The target was the ascorbate-specific PTS system EIIA component from Lacrimispora.

Target sequence: MSIINEKCIALRLDASDAQEGIVKAGQVLLQEGYIRQEYIDAMLKNFEKNGPYFAIAPGFAMPHARPEDGVIQSGISLITLKTPVPFGSSNDPVKLIMALATSSDNEHLEFMTKIAGILGKEQVIERLYQCMTADEAMSIINND

Starting nanobody, numbered sequentially rather than by an antibody scheme: EVQLVESGGGLVQAGGSLRLSCVASGIDYPLVTQAWYRQPPGNERDWVATIFAGGFSPADSVKGRFTVSRDNAKNTLYLQMNSLEPEDTATYYCWDFFWDIWGQGTLVTVSS

Co-folded model of the target and the binder:
Amino acid sequence: MSIINEKCIALRLDASDAQEGIVKAGQVLLQEGYIRQEYIDAMLKNFEKNGPYFAIAPGFAMPHARPEDGVIQSGISLITLKTPVPFGSSNDPVKLIMALATSSDNEHLEFMTKIAGILGKEQVIERLYQCMTADEAMSIINND
Amino acid sequence: EVQLVESGGGLVQAGGSLRLSCVASGIDYPLVTQAWYRQPPGNERDWVATIFAGGFSPADSVKGRFTVSRDNAKNTLYLQMNSLEPEDTATYYCWDFFWDIWGQGTLVTVSS
């Protein structure tokens, strides 16, 4: 079972800064009915207050907020940026953003475990960044 | 319930070393991403380093001096601080990305 809906993958987007990158990653989830607008607002607030803690691997960021901040159903988005942007982290510049929304603590653990598995794959961030189609990205996420 | 407890802080001379520990309890899952933050006296909290998938990403200000490691069997996150400077004086906090929870902090004072 895939943890990501193909429609939640948007490749080679433009973003002028980290905030726009977070917004666009969240808008993918919003458009597909996973979250309300307030969830995007919460992710931006978390970034403003806590800094780039979610920029957790070279070129990769995973913004998220709490279930009560506007999650409708659990899901993740994946976007890549034509021009990588700084988040203020030693992992800068960020070029791949995965927004995470989970509706419960149990689902949060389940999704985080699967994401950790994906990020443990060899060269996975660069492989995902080079994808030109959602099908390519889905193949990397779902397969070894 | 999930809790984080930091330890290992104290007074150390400039140029010295110190190792902080953060023990996580109430956890029955693989630890994935954790981070260290610090709050210097009278200043805002700053990100120090994040550990992920066996590697770590330090802030530029501590790169080459601080390292992060984790003992998964003990659910313990470590911060090894070398070549300490007075500017490293702060309360150090650990944070778990998954649970979005903080420890109580441990004070490190670096004297000239």
């Amino acid at each position: 079972m895939s943890i990501i809906n193909e429609k939640c993958i948007a490749l080679r987007l433009d973003a002028s800064d980290a905030q726009e990158g977070i917004v666009k990653a969240g808008q993918v989830l919003l458009q597909e009915g996973y979250i309300r607008q307030e969830y995007i607002d919460a992710m931006l607030k978390n970034f403003e207050k806590n800094g780039p803690y979610f920029a957790i691997a070279p070129g990769f960021a995973m913004p998220h907020a709490r279930p009560e901040d506007g999650v409708i159903q659990s899901g993740i988005s994946l976007i890549t940026l034509k021009t990588p942007v700084p988040f203020g982290s030693s992992n800068d510049p960020v070029k791949l953003i995965m927004a995470l929304a989970t509706s419960s603590d149990n689902e949060h653990l389940e999704f985080m475990t699967k994401i950790a598995g994906i990020l443990g794959k060899e060269q996975v961030i660069e492989r995902l960044y080079q994808c030109m189609t959602a099908d390519e990205a889905m193949s990397i996420i779902n397969n070894d | 319930e999930v809790q984080l407890v930091e330890s290992g802080g104290g007074l150390v001379q400039a140029g010295g070393s110190l190792r902080l520990s953060c023990v996580a309890s109430g956890i029955d899952y693989p630890l994935v991403t954790q981070a260290w933050y610090r709050q210097p006296p009278g200043n805002e909290r700053d990100w120090v380093a994040t550990i992920f998938a066996g590697g770590f990403s330090p802030a530029d200000s501590v790169k080459g001096r601080f390292t992060v490691s984790r003992d998964n069997a003990k659910n313990t996150l470590y911060l090894q601080m070398n070549s300490l400077e007075p500017e490293d004086t702060a309360t150090y906090y650990c944070w778990d990305f998954f649970w979005d929870i903080w420890g109580q902090g441990t004070l490190v004072t670096v004297s000239s």

All structures and binding outcomes described here were computed, and none was measured experimentally.

With T33Y, the predicted association of the nanobody with the target improved greatly. Thr33, in CDR1, had made no consistent contact, whereas the tyrosine packed against target Tyr53, Met62, His64 and Met112 and formed a hydrogen bond to His64. Nearby, binder Phe52 gained contacts with target Met112 and Ile115, and binder Ser57 bonded to the backbone of target Ile56, although binder Phe98 lost touch with target Leu109. The ring probably filled space that threonine could not reach, in a patch whose methionines and aromatic residues suit a large, mostly nonpolar side chain with a polar tip. This variant became the current lead.

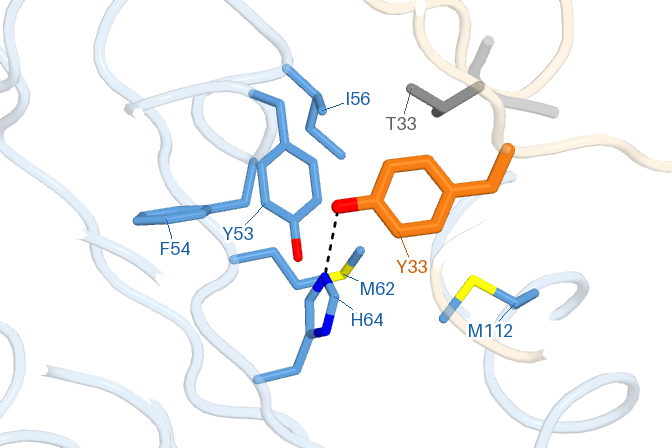
T33Y is shown with the old side chain in gray, the new one in orange and target residues, including Tyr53, Met62, His64 and Met112, in blue. The close-ups each come from a single predicted structure, whose polar contacts are dashed; the text follows the consensus of the predictions, so the two can differ.

The modeled complex suggested that Y33D loosened binding greatly relative to the current lead. The aspartate formed hydrogen bonds to target His64 and His108 and still touched Met112, but the packing against Tyr53 and Met62 was gone. New contacts from binder Tyr29 to target Asp105 and from binder Val32 to target Leu109 did not compensate, and binder Pro58 stopped packing against target Ser90. Hydrogen bonding alone thus appeared insufficient at position 33, where a short, charged group left the nonpolar surface poorly covered. Tyr33 was retained.

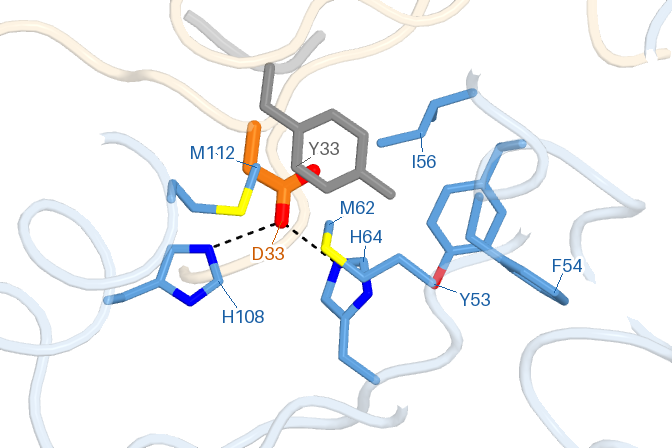
Y33D is shown with target Tyr53, Met62, His64, His108 and Met112.

F97P, in CDR3, was predicted to bind more tightly than the current lead. Phe97 had lain against target His64, Ala65 and Arg66, with a backbone hydrogen bond to Arg66, while the proline packed only against target Tyr53. Elsewhere, binder Ala53 came into contact with target Ala116, and binder Trp99 with target Asp105. The contacts at position 97 did not by themselves explain the gain. Proline restricts backbone motion and may have held the loop in a shape that suited this surface. The mutation was carried forward.

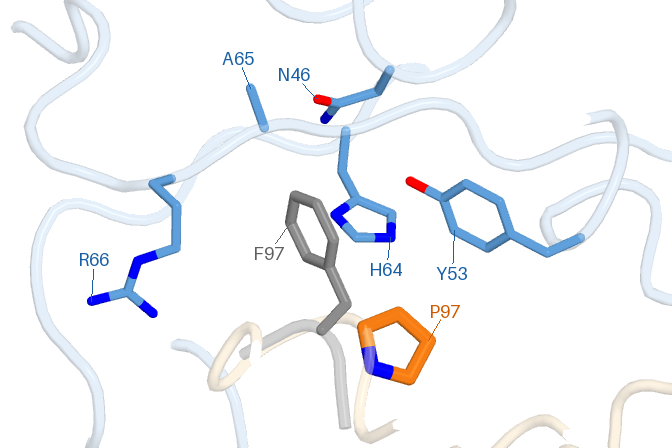
F97P is shown with target Tyr53, His64, Ala65 and Arg66.

With Y29R/T50D/A53P, the modeled association deteriorated sharply, and the binder could not be placed on the target with confidence. In the current lead, Tyr29 of CDR1 had packed against target Leu109. In CDR2, Thr50 had touched target Tyr53 and bonded to its backbone, and Ala53 had rested against target Ala116. The variant introduced two charges at sites of packing and a proline that could have distorted CDR2, but the three effects could not be separated. None of the mutations was kept.

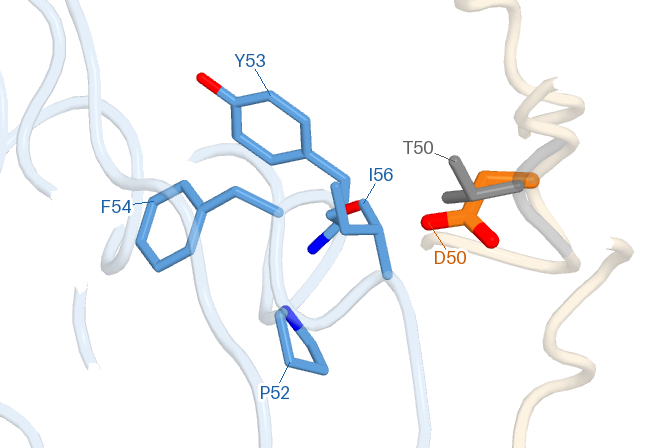
T50D, one of the three mutations, is shown with target Pro52, Tyr53, Phe54 and Ile56.

Modeling indicated that F98D, in CDR3, weakened binding relative to the current lead. Phe98 had packed against target His108 and made a backbone hydrogen bond to target Arg66. The aspartate preserved both interactions and added a hydrogen bond to His108, so no lost contact accounted for the result. A plausible explanation was that the carboxylate was costly to strip of water and covered the histidine less well than an aromatic ring. Phe98 stayed in place.

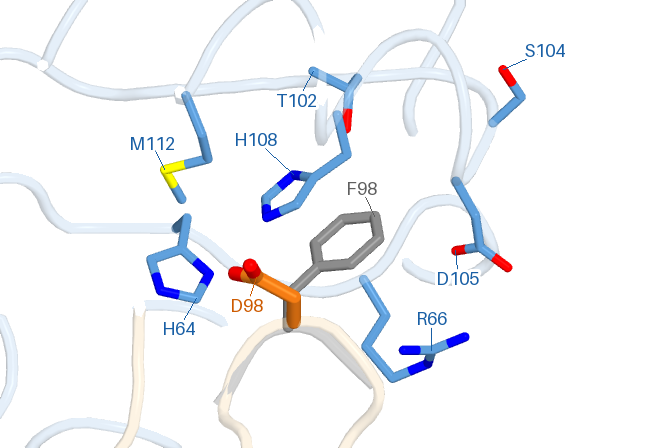
F98D is shown with target His64, Arg66, Asp105, His108 and Met112.

F52R, in CDR2, was predicted to be far looser than the current lead and yielded no reliable binding arrangement. Phe52 had occupied a hydrophobic pocket formed by target Ile56, Met62, Met112, Ile115, Ala116 and Leu119. None of these side chains could pair with a positive charge, which probably made arginine incompatible with the site. The variant was discarded.

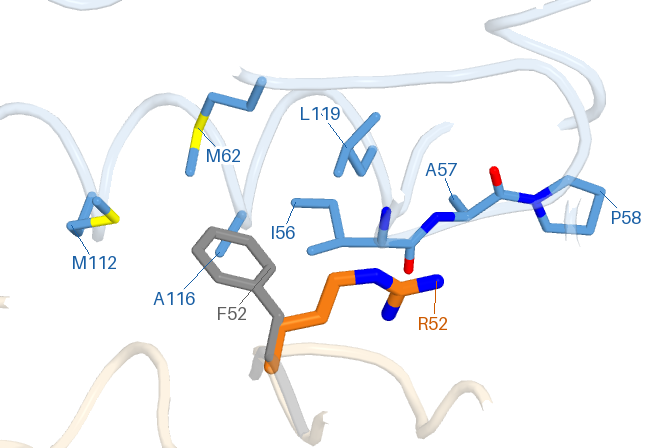
F52R, superimposed on the earlier design's pose, is shown with target Ile56, Met62, Met112, Ala116 and Leu119.

With F52Y, the computed association deteriorated greatly. The tyrosine touched the same pocket residues as the phenylalanine and added hydrogen bonds to the backbone of target Met112 and Ala116, so the contacts alone gave no sign of the loss. Both residues lie in a helix, where backbone groups are usually already bonded to one another. The hydroxyl may therefore have gained little in return for being buried, or it may have crowded the pocket. Phe52 was retained.

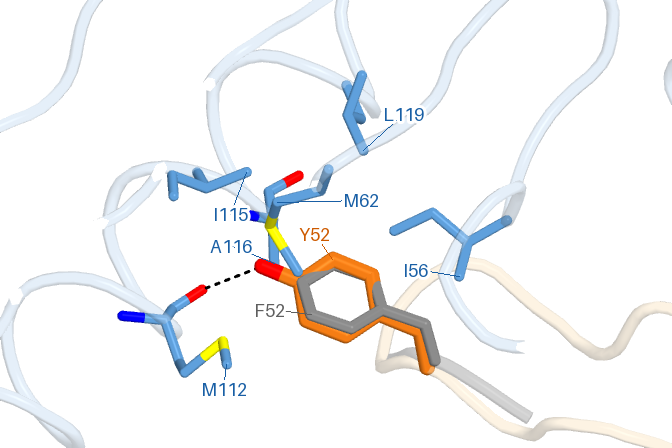
F52Y is shown with target Ile56, Met62, Met112, Ile115, Ala116 and Leu119.

The modeled complex suggested that S57H, in CDR2, loosened binding. Ser57 had formed hydrogen bonds to the backbone of target Ile56 and to target Asn91, both in loops. Histidine kept these bonds and also packed against Ile56, while binder Ala53 lost its contact with target Ala116. The larger ring may have nudged CDR2 away from its best fit. The current lead was unchanged.

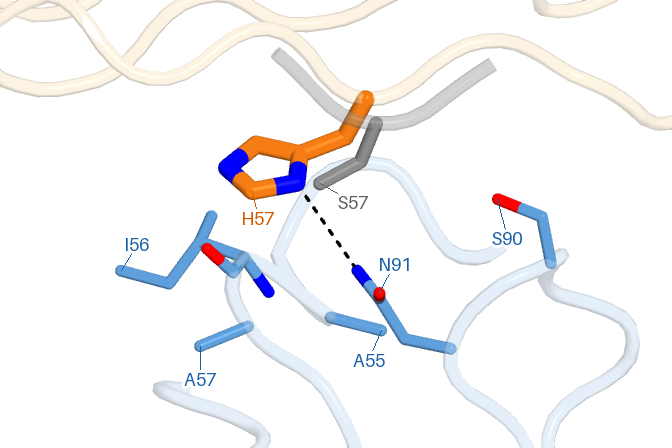
S57H is shown with target Ile56, Ser90 and Asn91.

F52L/S57D/F98K was expected to bind far more weakly than the current lead, and no dependable complex was obtained. The mutations replaced the ring in the hydrophobic pocket, the serine bonded to target Ile56 and Asn91, and the ring beside target His108. Disturbing three anchoring sites at once, two of them with charged residues, may have been more than the interface could tolerate, but no single mutation could be held responsible. The variant was not carried forward.

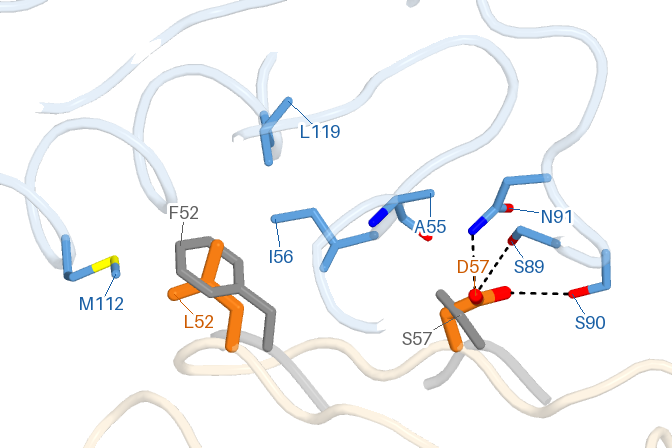
F52L and S57D are shown with target Ile56, Ser90, Asn91, Met112 and Leu119.

With F52L alone, the predicted association weakened. Leucine still reached target Ile56, Met112 and Ala116, but not Met62, Ile115 or Leu119. Binder Ser57 gained packing against target Ile56, whereas binder Trp47 parted from target Ser89 and binder Ala53 from target Ala116. The smaller side chain apparently matched the chemistry of the pocket without filling it. This penalty was milder than those for arginine and tyrosine, suggesting that polarity was more damaging here than reduced size. Phe52 remained.

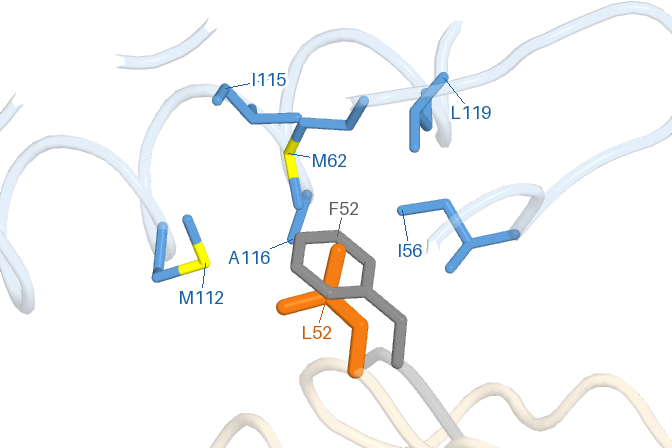
F52L is shown with target Ile56, Met62, Met112, Ile115, Ala116 and Leu119.

In the model, S57G loosened binding greatly relative to the current lead. Both hydrogen bonds, to the target Ile56 backbone and to Asn91, disappeared, and the glycine only grazed target Ser90 and Asn91. Histidine had preserved those bonds and cost less, which suggested that they were the main contribution of this position. The flexibility of glycine may have added to the loss. Ser57 was kept.

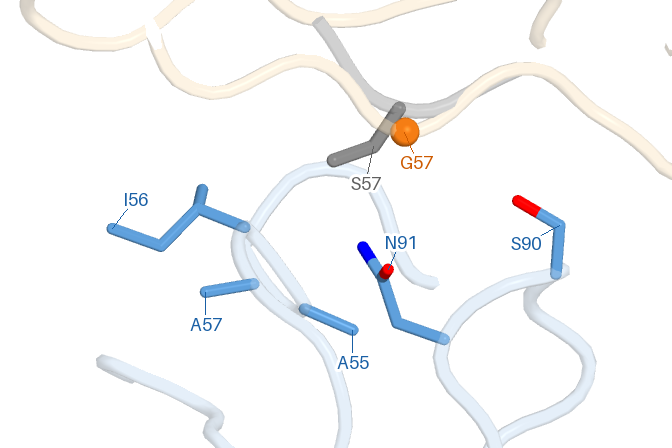
S57G is shown with target Ile56, Ser90 and Asn91.

V32L/F56T/W99K was predicted to bind more tightly than the current lead. In CDR1, Val32 had lacked a consistent contact, and the longer leucine reached target Met112. Binder position 56, in CDR2, made no stable contact as either phenylalanine or threonine. In CDR3, Trp99 had packed against target Asp105, while the lysine only brushed Asp105 and Arg66. The added nonpolar packing was a plausible source of the gain, as was a positive charge near Asp105, but no mutation was tested separately. All three were carried forward in the new current lead.

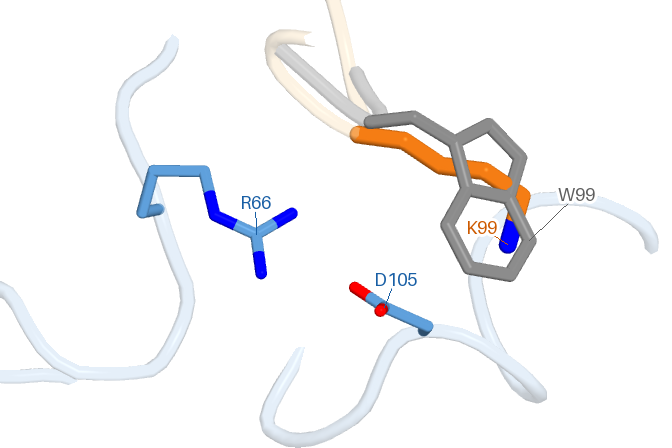
W99K, one of the three mutations, is shown with target Arg66 and Asp105.

With S57G/P97F/D100Q, the modeled association deteriorated sharply. Gly57 again lacked the hydrogen bonds to target Ile56 and Asn91, and Phe97 packed against target Tyr53 as the proline had. Gln100, in CDR3, packed against target Arg66, which the aspartate had scarcely reached, and binder Trp95 lost contact with target Asn50. Because S57G alone had caused a large predicted loss in the previous lead, it probably contributed here, while the effects of the other two mutations remained unresolved. The variant was set aside.

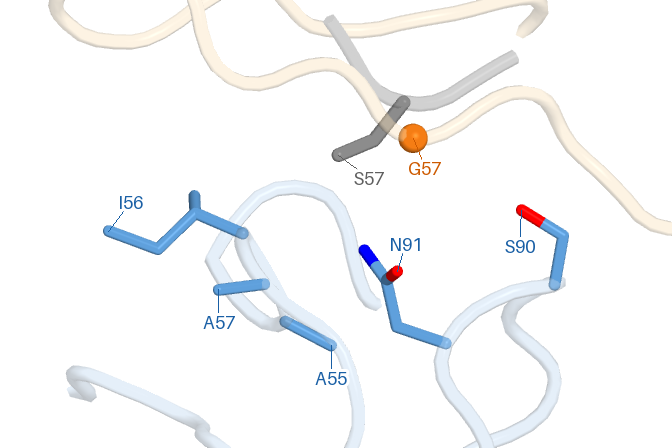
S57G, from the triple variant, is shown with target Ile56, Ser90 and Asn91.

The modeled complex suggested that P97M loosened binding. Methionine kept the contact with target Tyr53 and added one with His64, but the surrounding interface shifted. Binder Pro30, Tyr33 and Pro58 gained packing against target Leu109, Ile56 and Ser90, respectively. Binder Tyr29 lost target Leu109, binder Phe52 lost target Ile115, and the backbone of binder Phe98 no longer bonded to target Arg66. These changes were consistent with proline acting through loop shape more than through its own contacts. Pro97 was retained.

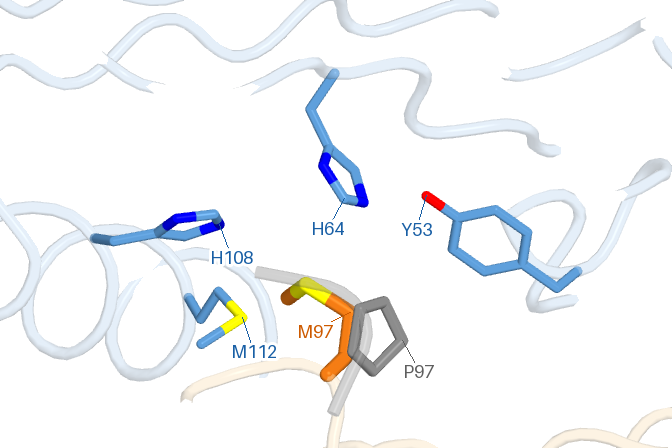
P97M is shown with target Tyr53, His64, His108 and Met112.

T50N/S57T/P97L was predicted to be far looser than the current lead. Binder Asn50 lost the threonine's hydrogen bond to the target Tyr53 backbone and made only marginal contact with Tyr53 and Ile56. Thr57 bonded to target Asn91 but not to the Ile56 backbone, and Leu97 packed against target Tyr53 as proline had. Binder Tyr33 gave up its packing on target Tyr53 and its bond to His64, instead bonding to the Tyr53 backbone and touching Ile56. Contact with target Leu109 passed from binder Tyr29 to Phe98. The weakened anchoring of CDR2 and the rearrangement around Tyr33 offered a likely explanation, although neither could be traced to one mutation. None was kept.

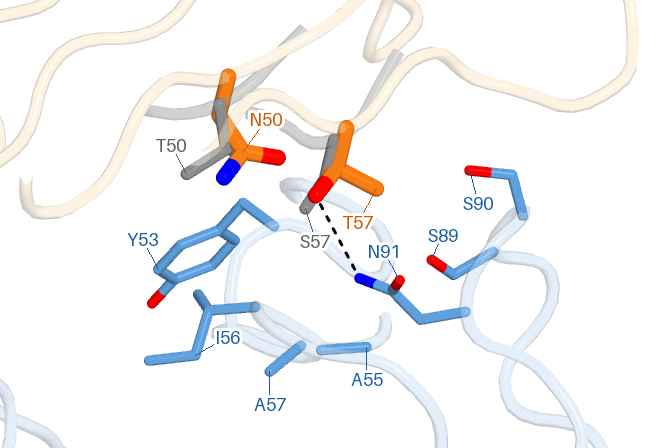
S57T and T50N are shown with target Tyr53, Ile56, Ser90 and Asn91.

With S57H, now made in the lead containing V32L/F56T/W99K, the predicted association weakened. Histidine again kept the hydrogen bonds to the target Ile56 backbone and Asn91 and added packing against Ile56. This time no contact was lost elsewhere, so the earlier separation of binder Ala53 from target Ala116 could not be the general cause. The contacts left the result unexplained, though a compact serine may make the same bonds with less strain. Ser57 was retained.

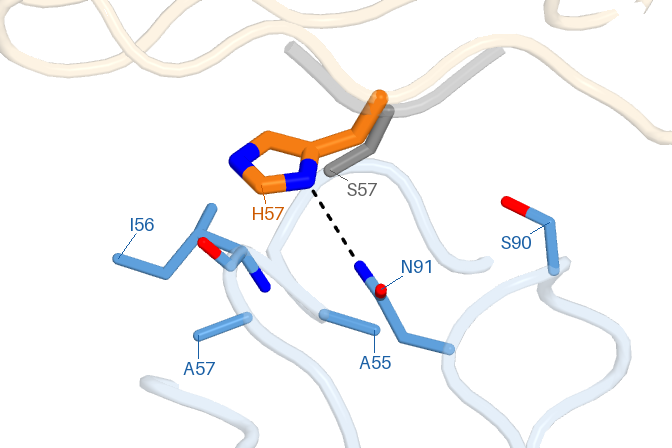
S57H in the updated lead is shown with target Ile56, Ser90 and Asn91.

The best design overall carried V32L/T33Y/F56T/F97P/W99K. It was predicted to bind far better than the starting nanobody, and its interface was modeled with confidence.

Final sequence: EVQLVESGGGLVQAGGSLRLSCVASGIDYPLLYQAWYRQPPGNERDWVATIFAGGTSPADSVKGRFTVSRDNAKNTLYLQMNSLEPEDTATYYCWDPFKDIWGQGTLVTVSS

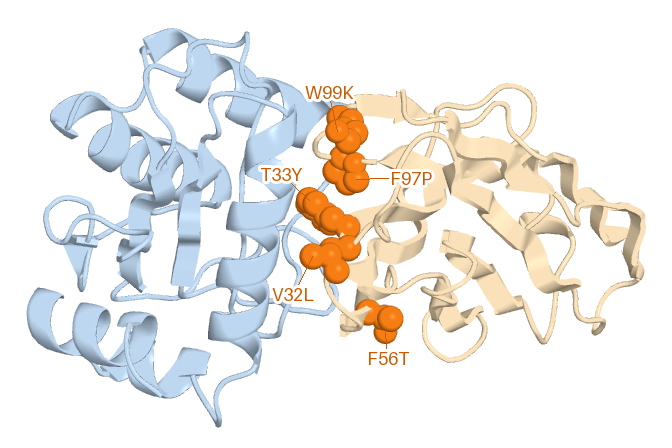
The whole final complex is shown with the target in pale blue, the binder in pale orange and the side chains that differ from the start as orange spheres.

The predictions favored two aromatic anchors on the binder: phenylalanine at position 52, filling the pocket of target Ile56, Met62, Met112, Ile115, Ala116 and Leu119, and tyrosine at position 33, covering target Tyr53, Met62 and Met112 while bonding to His64. They also favored a small hydrogen-bonding serine at position 57, a rigid proline at 97 and phenylalanine at 98, which in the final model lay against target Met62, His64, Leu100, His108 and Met112. Leu32, Thr56 and Lys99 were supported only as a group. Binder Tyr29, Tyr37, Trp47, Thr50, Pro58 and Trp95 completed the interface, but none was varied alone.

The predictions disfavored charged residues at binder positions 33, 52 and 98, an added hydroxyl or a smaller side chain in the hydrophobic pocket, glycine or histidine at 57, and replacement of Pro97. Extra hydrogen bonds at positions 33, 52 and 98 accompanied weaker predicted binding when they came with a charge or a buried hydroxyl. Overall, the models favored well-fitted nonpolar packing, supported by a few precisely placed hydrogen bonds.